The starting design is a 66-residue helical minibinder against an NADPH-dependent FMN reductase-like domain-containing protein from Flavobacteriaceae. All structures and binding effects here are computed, not measured.

Target sequence: MKKILAFSGSNNPKSINQQLLLAAIKKIDECNDVHLIQLSEYKAPLYSPVIEEKGIPKSIKELFQLFTEADGFIIASPEHNGLPSSFFKNIIDWLSRIDQRFFGDKPVVLMSTSPGATGGASHLQILEKLFPRWGGNICGMYSLGDFNTKFDISNSSILDPSENAKLDKAMTTLTQ

Starting design: SSEFFENASPEELERFLDAFFSHVVSAEEQQRYFYGEDGADALAEFLDSIDEDELDDFLRRFLAAQ

Co-folded model of the target and the binder:
Amino acid sequence: MKKILAFSGSNNPKSINQQLLLAAIKKIDECNDVHLIQLSEYKAPLYSPVIEEKGIPKSIKELFQLFTEADGFIIASPEHNGLPSSFFKNIIDWLSRIDQRFFGDKPVVLMSTSPGATGGASHLQILEKLFPRWGGNICGMYSLGDFNTKFDISNSSILDPSENAKLDKAMTTLTQ
Amino acid sequence: SSEFFENASPEELERFLDAFFSHVVSAEEQQRYFYGEDGADALAEFLDSIDEDELDDFLRRFLAAQ
């Protein structure tokens, strides 16, 4: 049984990426200890060296402790204009001040969804290049396009069998 | 623009993201968007409202300054 930390890279708990995250969690939560958090509960100012001189926020130290305790990560990241969110990047900036490699070389499954056809795939390629800097070992990636027609919010599940199989495959290496 | 994102080093990508986010919204607005009552929706709407030409223009200026 592995400890898996799961979160959306969004400050919006109602994000459709939260819904995709829930579907991913269901694939592993019978055999693993999955801890779902909301990053918005770990409040931090916009990072600056001036603010850092006053100390690293308690919330960021708490979040880093959760990262240290985890054996792996599931992250559903929203795409905005082809890029990751500045909210998520700010949390990353603060964590990197404690330890540049705050993911600890542990496995990460990255995913995204959107109403558009690509489901945020472009920004995931950016994150795939960045995560190794932060000690993130990307072991799986998945994007779900056409969220409004392919996802069942009531059951937190992907309707399309071939897309569901792709999510299964992306999750396979996380717990090995 | 897509060539940059495909070919840039991780260091260049991170510098670009930091510069772009500081350019498009003030630090005070970003902080308000992160935790305000409507902040998540406001941030998403703002970032998605930046058109492709504006992003491309910023990228060109960013690369010229490197």

Binder helices 1 and 2 cover target Leu83, Ile126 and Leu130, with salt bridges to Lys89 and Arg133. Helix 3 sets two aromatic rings against target Phe87, and helix 4 meets Asn12, His80 and Asn81. Each candidate is built on, and compared with, the best design so far, called the reference.

## Candidate 1: D18Q

Binder Asp18, in helix 2, forms a salt bridge with target Lys89 but lies near the like-charged Asp93. D18Q is predicted to be unfavorable for binding. Gln18 only grazes both residues, suggesting that the salt bridge outweighs the repulsion.

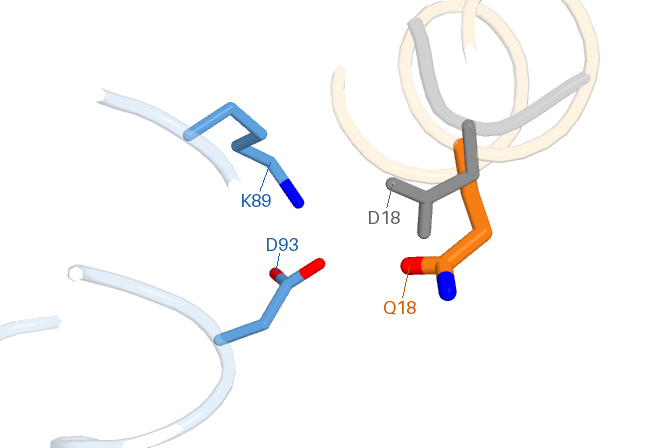
D18Q beside target Lys89 and Asp93, with the old side chain gray, the new one orange and target residues blue. Throughout, dashed lines are the polar contacts of just the one model drawn; the discussion ignores those that don't recur across predictions.

## Candidate 2: E6Q and L43V

Binder Glu6 (helix 1) hydrogen-bonds through its backbone to target Lys129, while binder Leu43 (helix 4) brushes Ser86 and Phe87. When E6Q and L43V are modeled, the complex is destabilized. Gln6 keeps its bond, but Val43 makes no lasting contact, and hydrogen bonds to target Asn12 and His80 disappear. Helix 4 may have shifted.

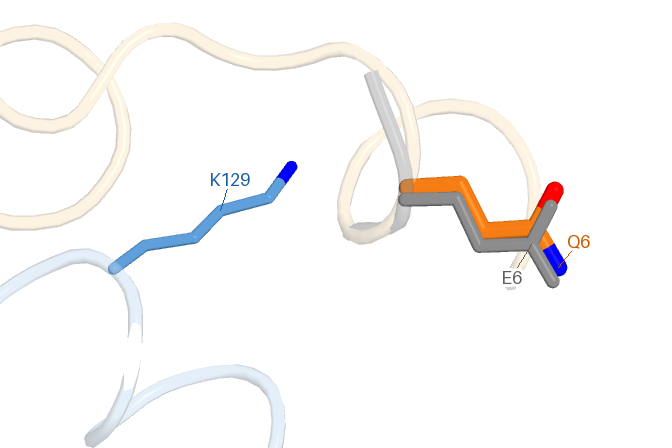
E6Q beside target Lys129.

## Candidate 3: E11D and F16I

In binder helix 2, Glu11 forms a salt bridge with target Arg133, and Phe16 rests on target Leu83. Taken together, E11D and F16I appear to strongly disfavor binding in the model. No reliable placement emerges, so neither shortened side chain can be singled out.

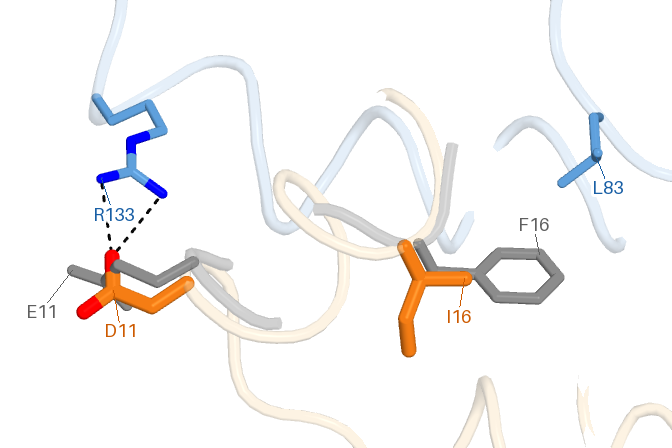
E11D and F16I with target Leu83 and Arg133.

## Candidate 4: F34R

Binder Phe34, in helix 3, nestles among target Leu46, Ser86, Phe87 and Asn90, its backbone bonded to Asn11. With F34R, the binder is expected to bind less readily. Its position becomes uncertain; a flexible, charged chain probably suits this partly hydrophobic pocket poorly.

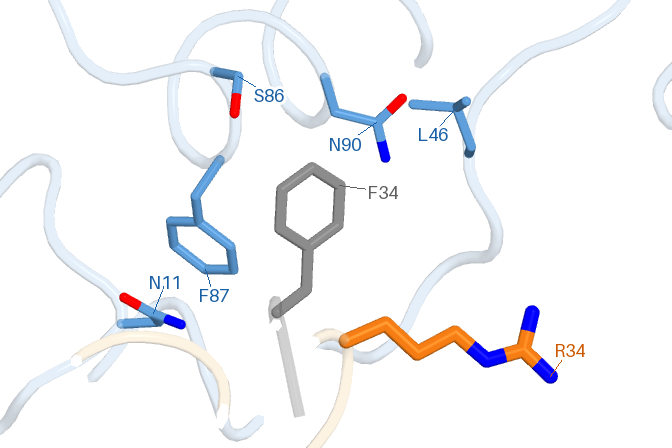
F34R laid onto the reference pose, among target Asn11, Leu46, Ser86, Phe87 and Asn90.

## Candidate 5: A44D

Binder Ala44, in helix 4, hardly reaches target His80. A44D is predicted to be highly favorable for binding and becomes the reference. Asp44 lies against His80 and hydrogen-bonds to both it and target Asn12, so the carboxylate likely satisfies polar groups that a methyl cannot.

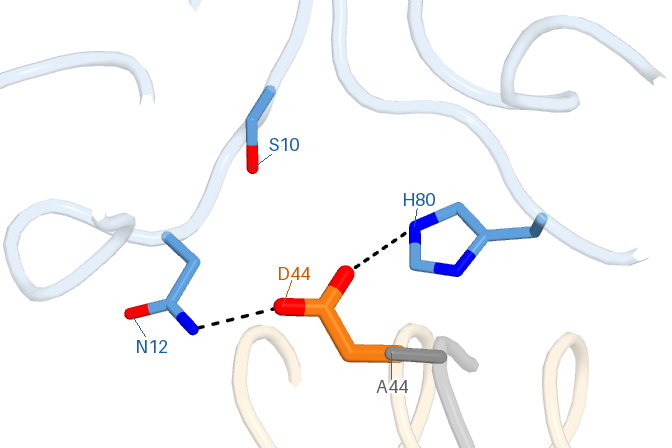
A44D with target Ser10, Asn12 and His80.

## Candidate 6: F5H and Y35I

Binder Phe5 (helix 1) covers target Leu83 and Ile126. Binder Tyr35 (helix 3) leans on target Lys43 and Phe87 and hydrogen-bonds to the backbone of target Ala44. When F5H and Y35I are modeled, the complex is greatly destabilized, with no dependable pose. Added polarity on a hydrophobic patch and loss of the tyrosine's bond could both contribute.

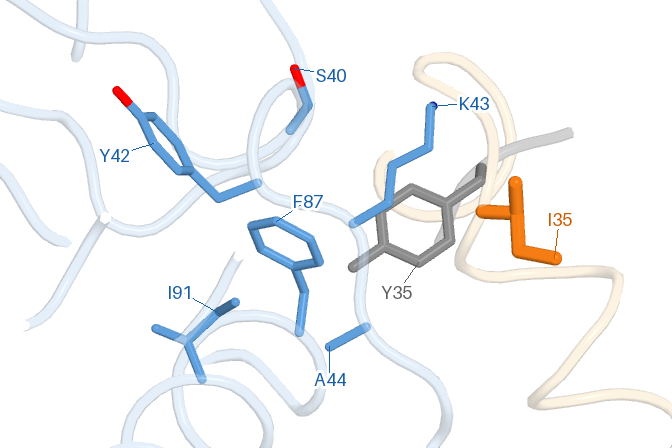
Y35I laid onto the reference pose, near target Lys43, Ala44 and Phe87.

## Candidate 7: L17V and A27V

Binder Leu17 (helix 2) sits against target Leu83 and Pro84, while binder Ala27 (helix 3) skims Leu46. As a pair, L17V and A27V appear to strongly disfavor computed binding. The binder cannot be placed with confidence. Valine's shorter reach at 17, or its poor helix propensity at either site, may be responsible.

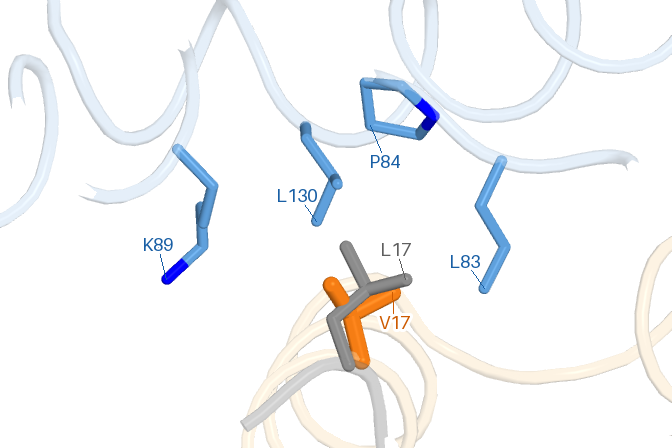
L17V with target Leu83, Pro84, Lys89 and Leu130.

## Candidate 8: F34R and Y35E

Binder Phe34 and Tyr35 both press on target Phe87 and its surroundings. Carrying F34R and Y35E, the binder is predicted to bind far less readily. Its pose is unresolved, plausibly because two charges replace the aromatic surface that seats helix 3.

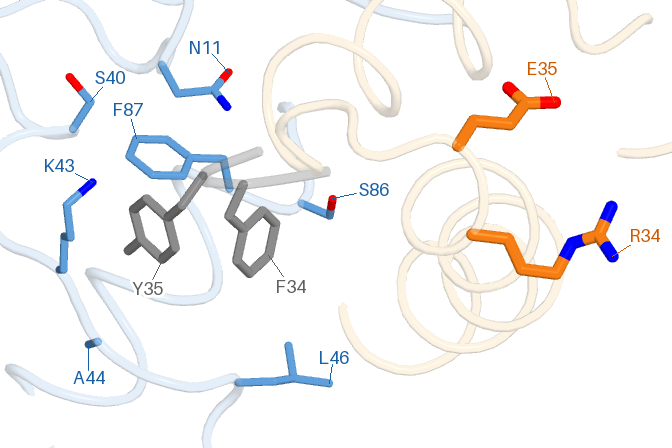
F34R and Y35E laid onto the reference pose, near target Lys43, Leu46 and Phe87.

## Candidate 9: E6W and D44N

Binder Glu6 has a backbone bond to target Lys129, and binder Asp44 bridges Asn12 and His80. E6W with D44N is predicted to be highly unfavorable for binding. Trp6 retains the backbone bond; Asn44 holds His80 but loses Asn12. This hints that the carboxylate matters, although the tryptophan may also carry a cost.

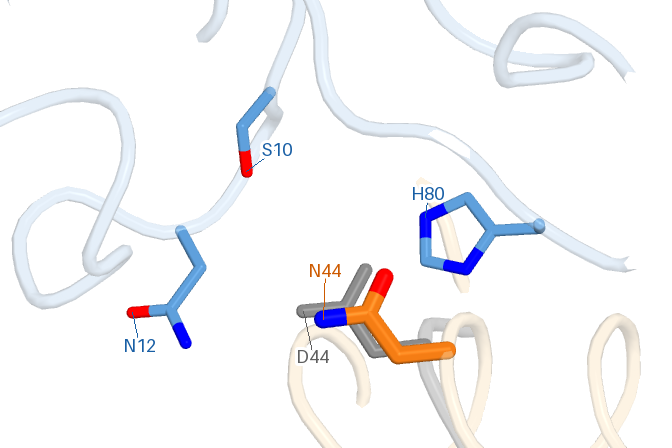
D44N with target Ser10, Asn12 and His80.

## Candidate 10: Q31R and A40E

Binder Gln31 (helix 3) touches target Pro45 and bonds to the Leu46 backbone; binder Ala40, in a loop, contacts Asn11 and Asn12. When Q31R and A40E are modeled, the complex is greatly destabilized. Arg31 has no stable partner, Glu40 only grazes the target, and helix 4 loses bonds to target Asn12 and Asn81. The larger, charged residues may not fit.

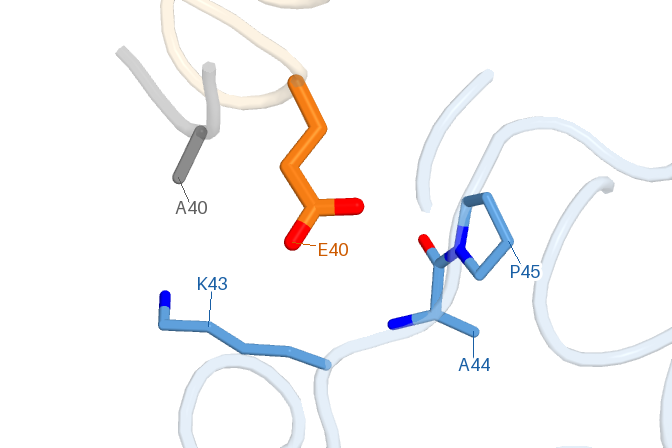
A40E near target Lys43, Ala44 and Pro45, with the old binder laid onto the new pose.

## Candidate 11: F34L

The ring of binder Phe34 spans target Leu46, Ser86, Phe87 and Asn90. Taken on its own, F34L appears to disfavor binding in the model. Leu34 keeps only the Phe87 contact and the backbone bond to target Asn11, so hydrophobicity without the ring's breadth seems insufficient.

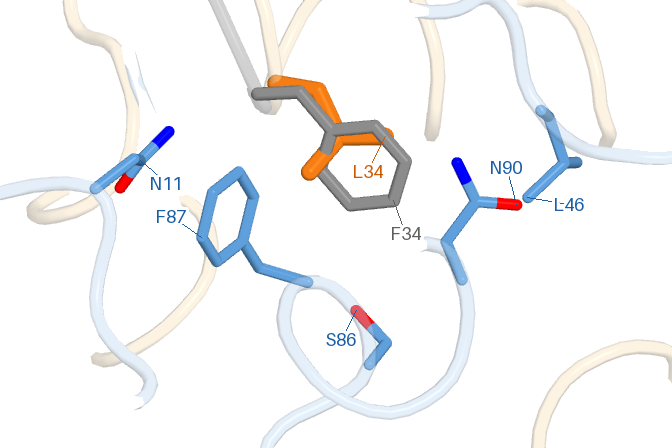
F34L among target Asn11, Leu46, Ser86, Phe87 and Asn90.

## Candidate 12: S2R

Binder Ser2, in helix 1, has no persistent target contact. With S2R, the binder is expected to bind more readily, and this becomes the reference. Arg2 has no persistent partner either, so contacts do not explain the gain.

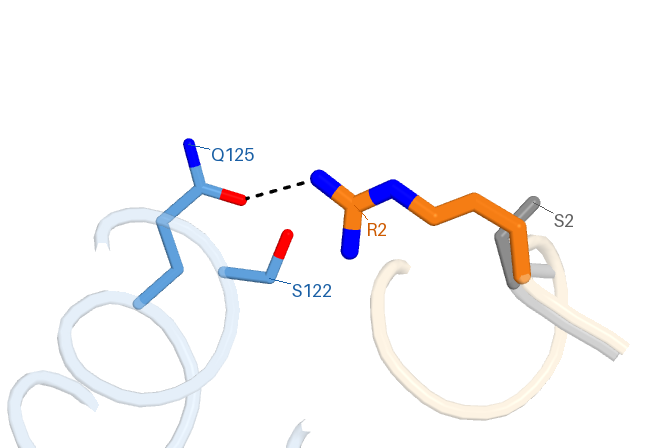
S2R with target Ser122 and Gln125.

## Candidate 13: E37P

Binder Glu37 lies in the loop after helix 3, without a regular target partner. E37P is predicted to be highly unfavorable for binding. Pro37 also stays clear, but contacts shift elsewhere: binder Leu13 and Ala40 gain packing, while Gln30 and Leu43 let go of target Ser86 and Phe87. Proline may distort the loop.

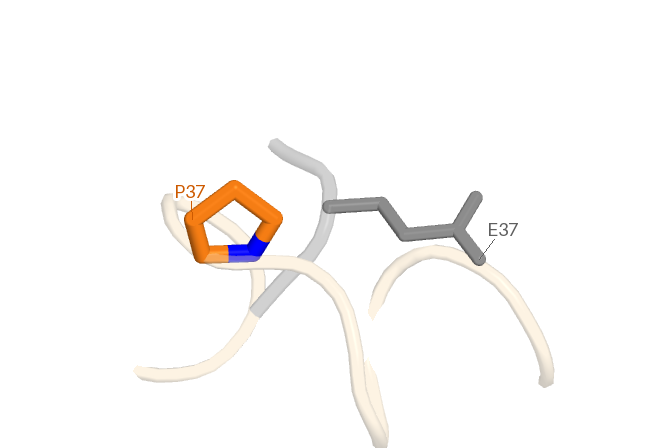
E37P with the old binder laid onto the new pose and no target residue close enough to draw.

## Candidate 14: E11D and E14W

In binder helix 2, Glu11 pairs with target Arg133. Binder Glu14 pairs with Lys89 and Arg133 and touches Trp134, but sits near the target's acidic Asp93. When E11D and E14W are modeled, the complex is stabilized, and both enter the reference.

Asp11 keeps its salt bridge. Trp14 lies against target Lys89, Ile92, Asp93, Leu130 and Trp134 and hydrogen-bonds to Asp93. Broader packing and relieved repulsion probably outweigh the lost salt bridges, though neither mutation is tested alone.

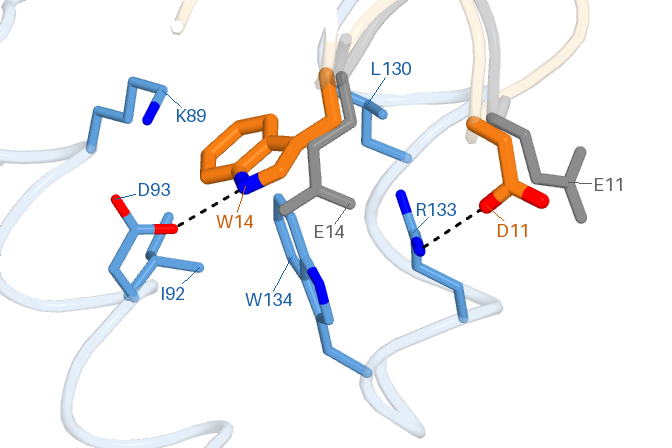
E14W and E11D with target Lys89, Ile92, Asp93, Leu130, Arg133 and Trp134.

## Candidate 15: F34Y

Binder Phe34 occupies the pocket by target Leu46 and Phe87, its backbone bonded to Asn11. By itself, F34Y appears to strongly disfavor computed binding. Tyr34 bonds to the backbone of target Ser86 but loses Asn11, and binder Gln30 and Ala8 also lose hydrogen bonds. Accommodating the hydroxyl may displace the binder.

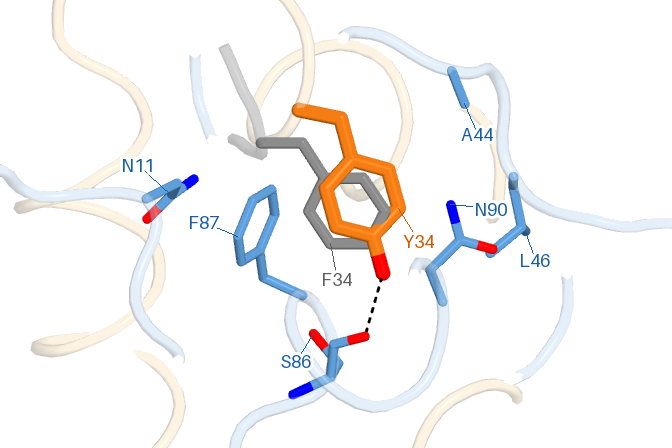
F34Y among target Asn11, Leu46, Ser86, Phe87 and Asn90.

## Candidate 16: E52H

Binder Glu52, in helix 5, lightly brushes target Asn81. With E52H, the binder is predicted to bind less readily. His52 is just as peripheral, and helix 3 even gains some packing, so the contacts leave the loss unexplained.

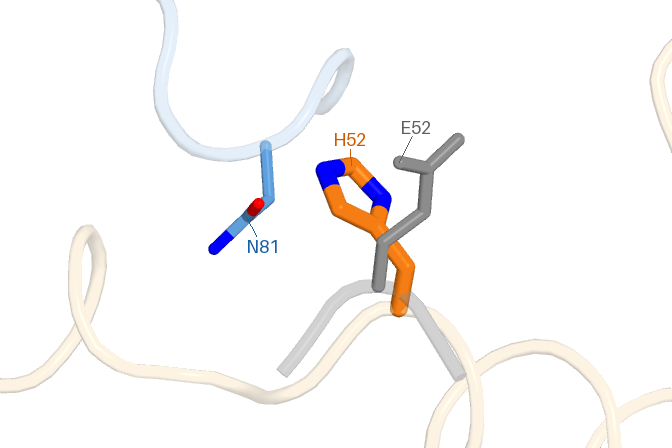
E52H beside target Asn81.

## Candidate 17: I50V

Binder Ile50, in the loop after helix 4, bonds through its backbone to target Asn81. I50V is predicted to be highly unfavorable for binding. Val50 keeps that bond and helix 3 gains some packing, but binder Ala8, Gln30 and Leu43 lose contacts with target Lys129, Ser86 and Phe87, respectively. Isoleucine's extra carbon may support the binder's own fold.

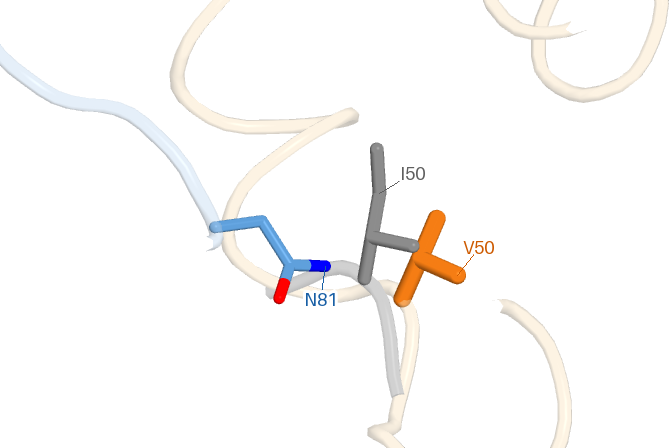
I50V beside target Asn81.

## The resulting design

The best design is candidate 14, which carries S2R, E11D, E14W and A44D. Its interface is confidently modeled, and it is predicted to bind far better than the start.

Final sequence: SREFFENASPDELWRFLDAFFSHVVSAEEQQRYFYGEDGADALDEFLDSIDEDELDDFLRRFLAAQ

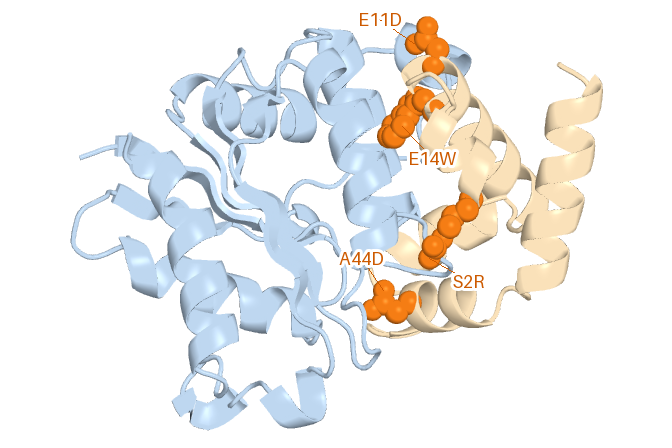
The final complex, with the target pale blue, the binder pale orange and side chains that differ from the start as orange spheres.

## What the target wants

The predictions favor hydrophobic packing bordered by well-placed polar groups. On the binder, the clearest preferences are aspartate at 44, bridging target Asn12 and His80, and phenylalanine at 34, where arginine, leucine and tyrosine all fare worse. Helix 2 does best with an acid at 18 for target Lys89, and with Trp14 and Asp11 together facing target Asp93, Arg133 and Trp134. Arginine at 2 helps for unclear reasons.

Binder Phe5 and Leu17 cover target Leu83, while binder Gln31 and Tyr35 bond to the target backbone. The predictions favor keeping them, though the evidence comes from paired mutations. They argue against new charges on the contact face of helix 3, proline at 37, valine at 50 and histidine at 52: even side chains that scarcely meet the target can matter.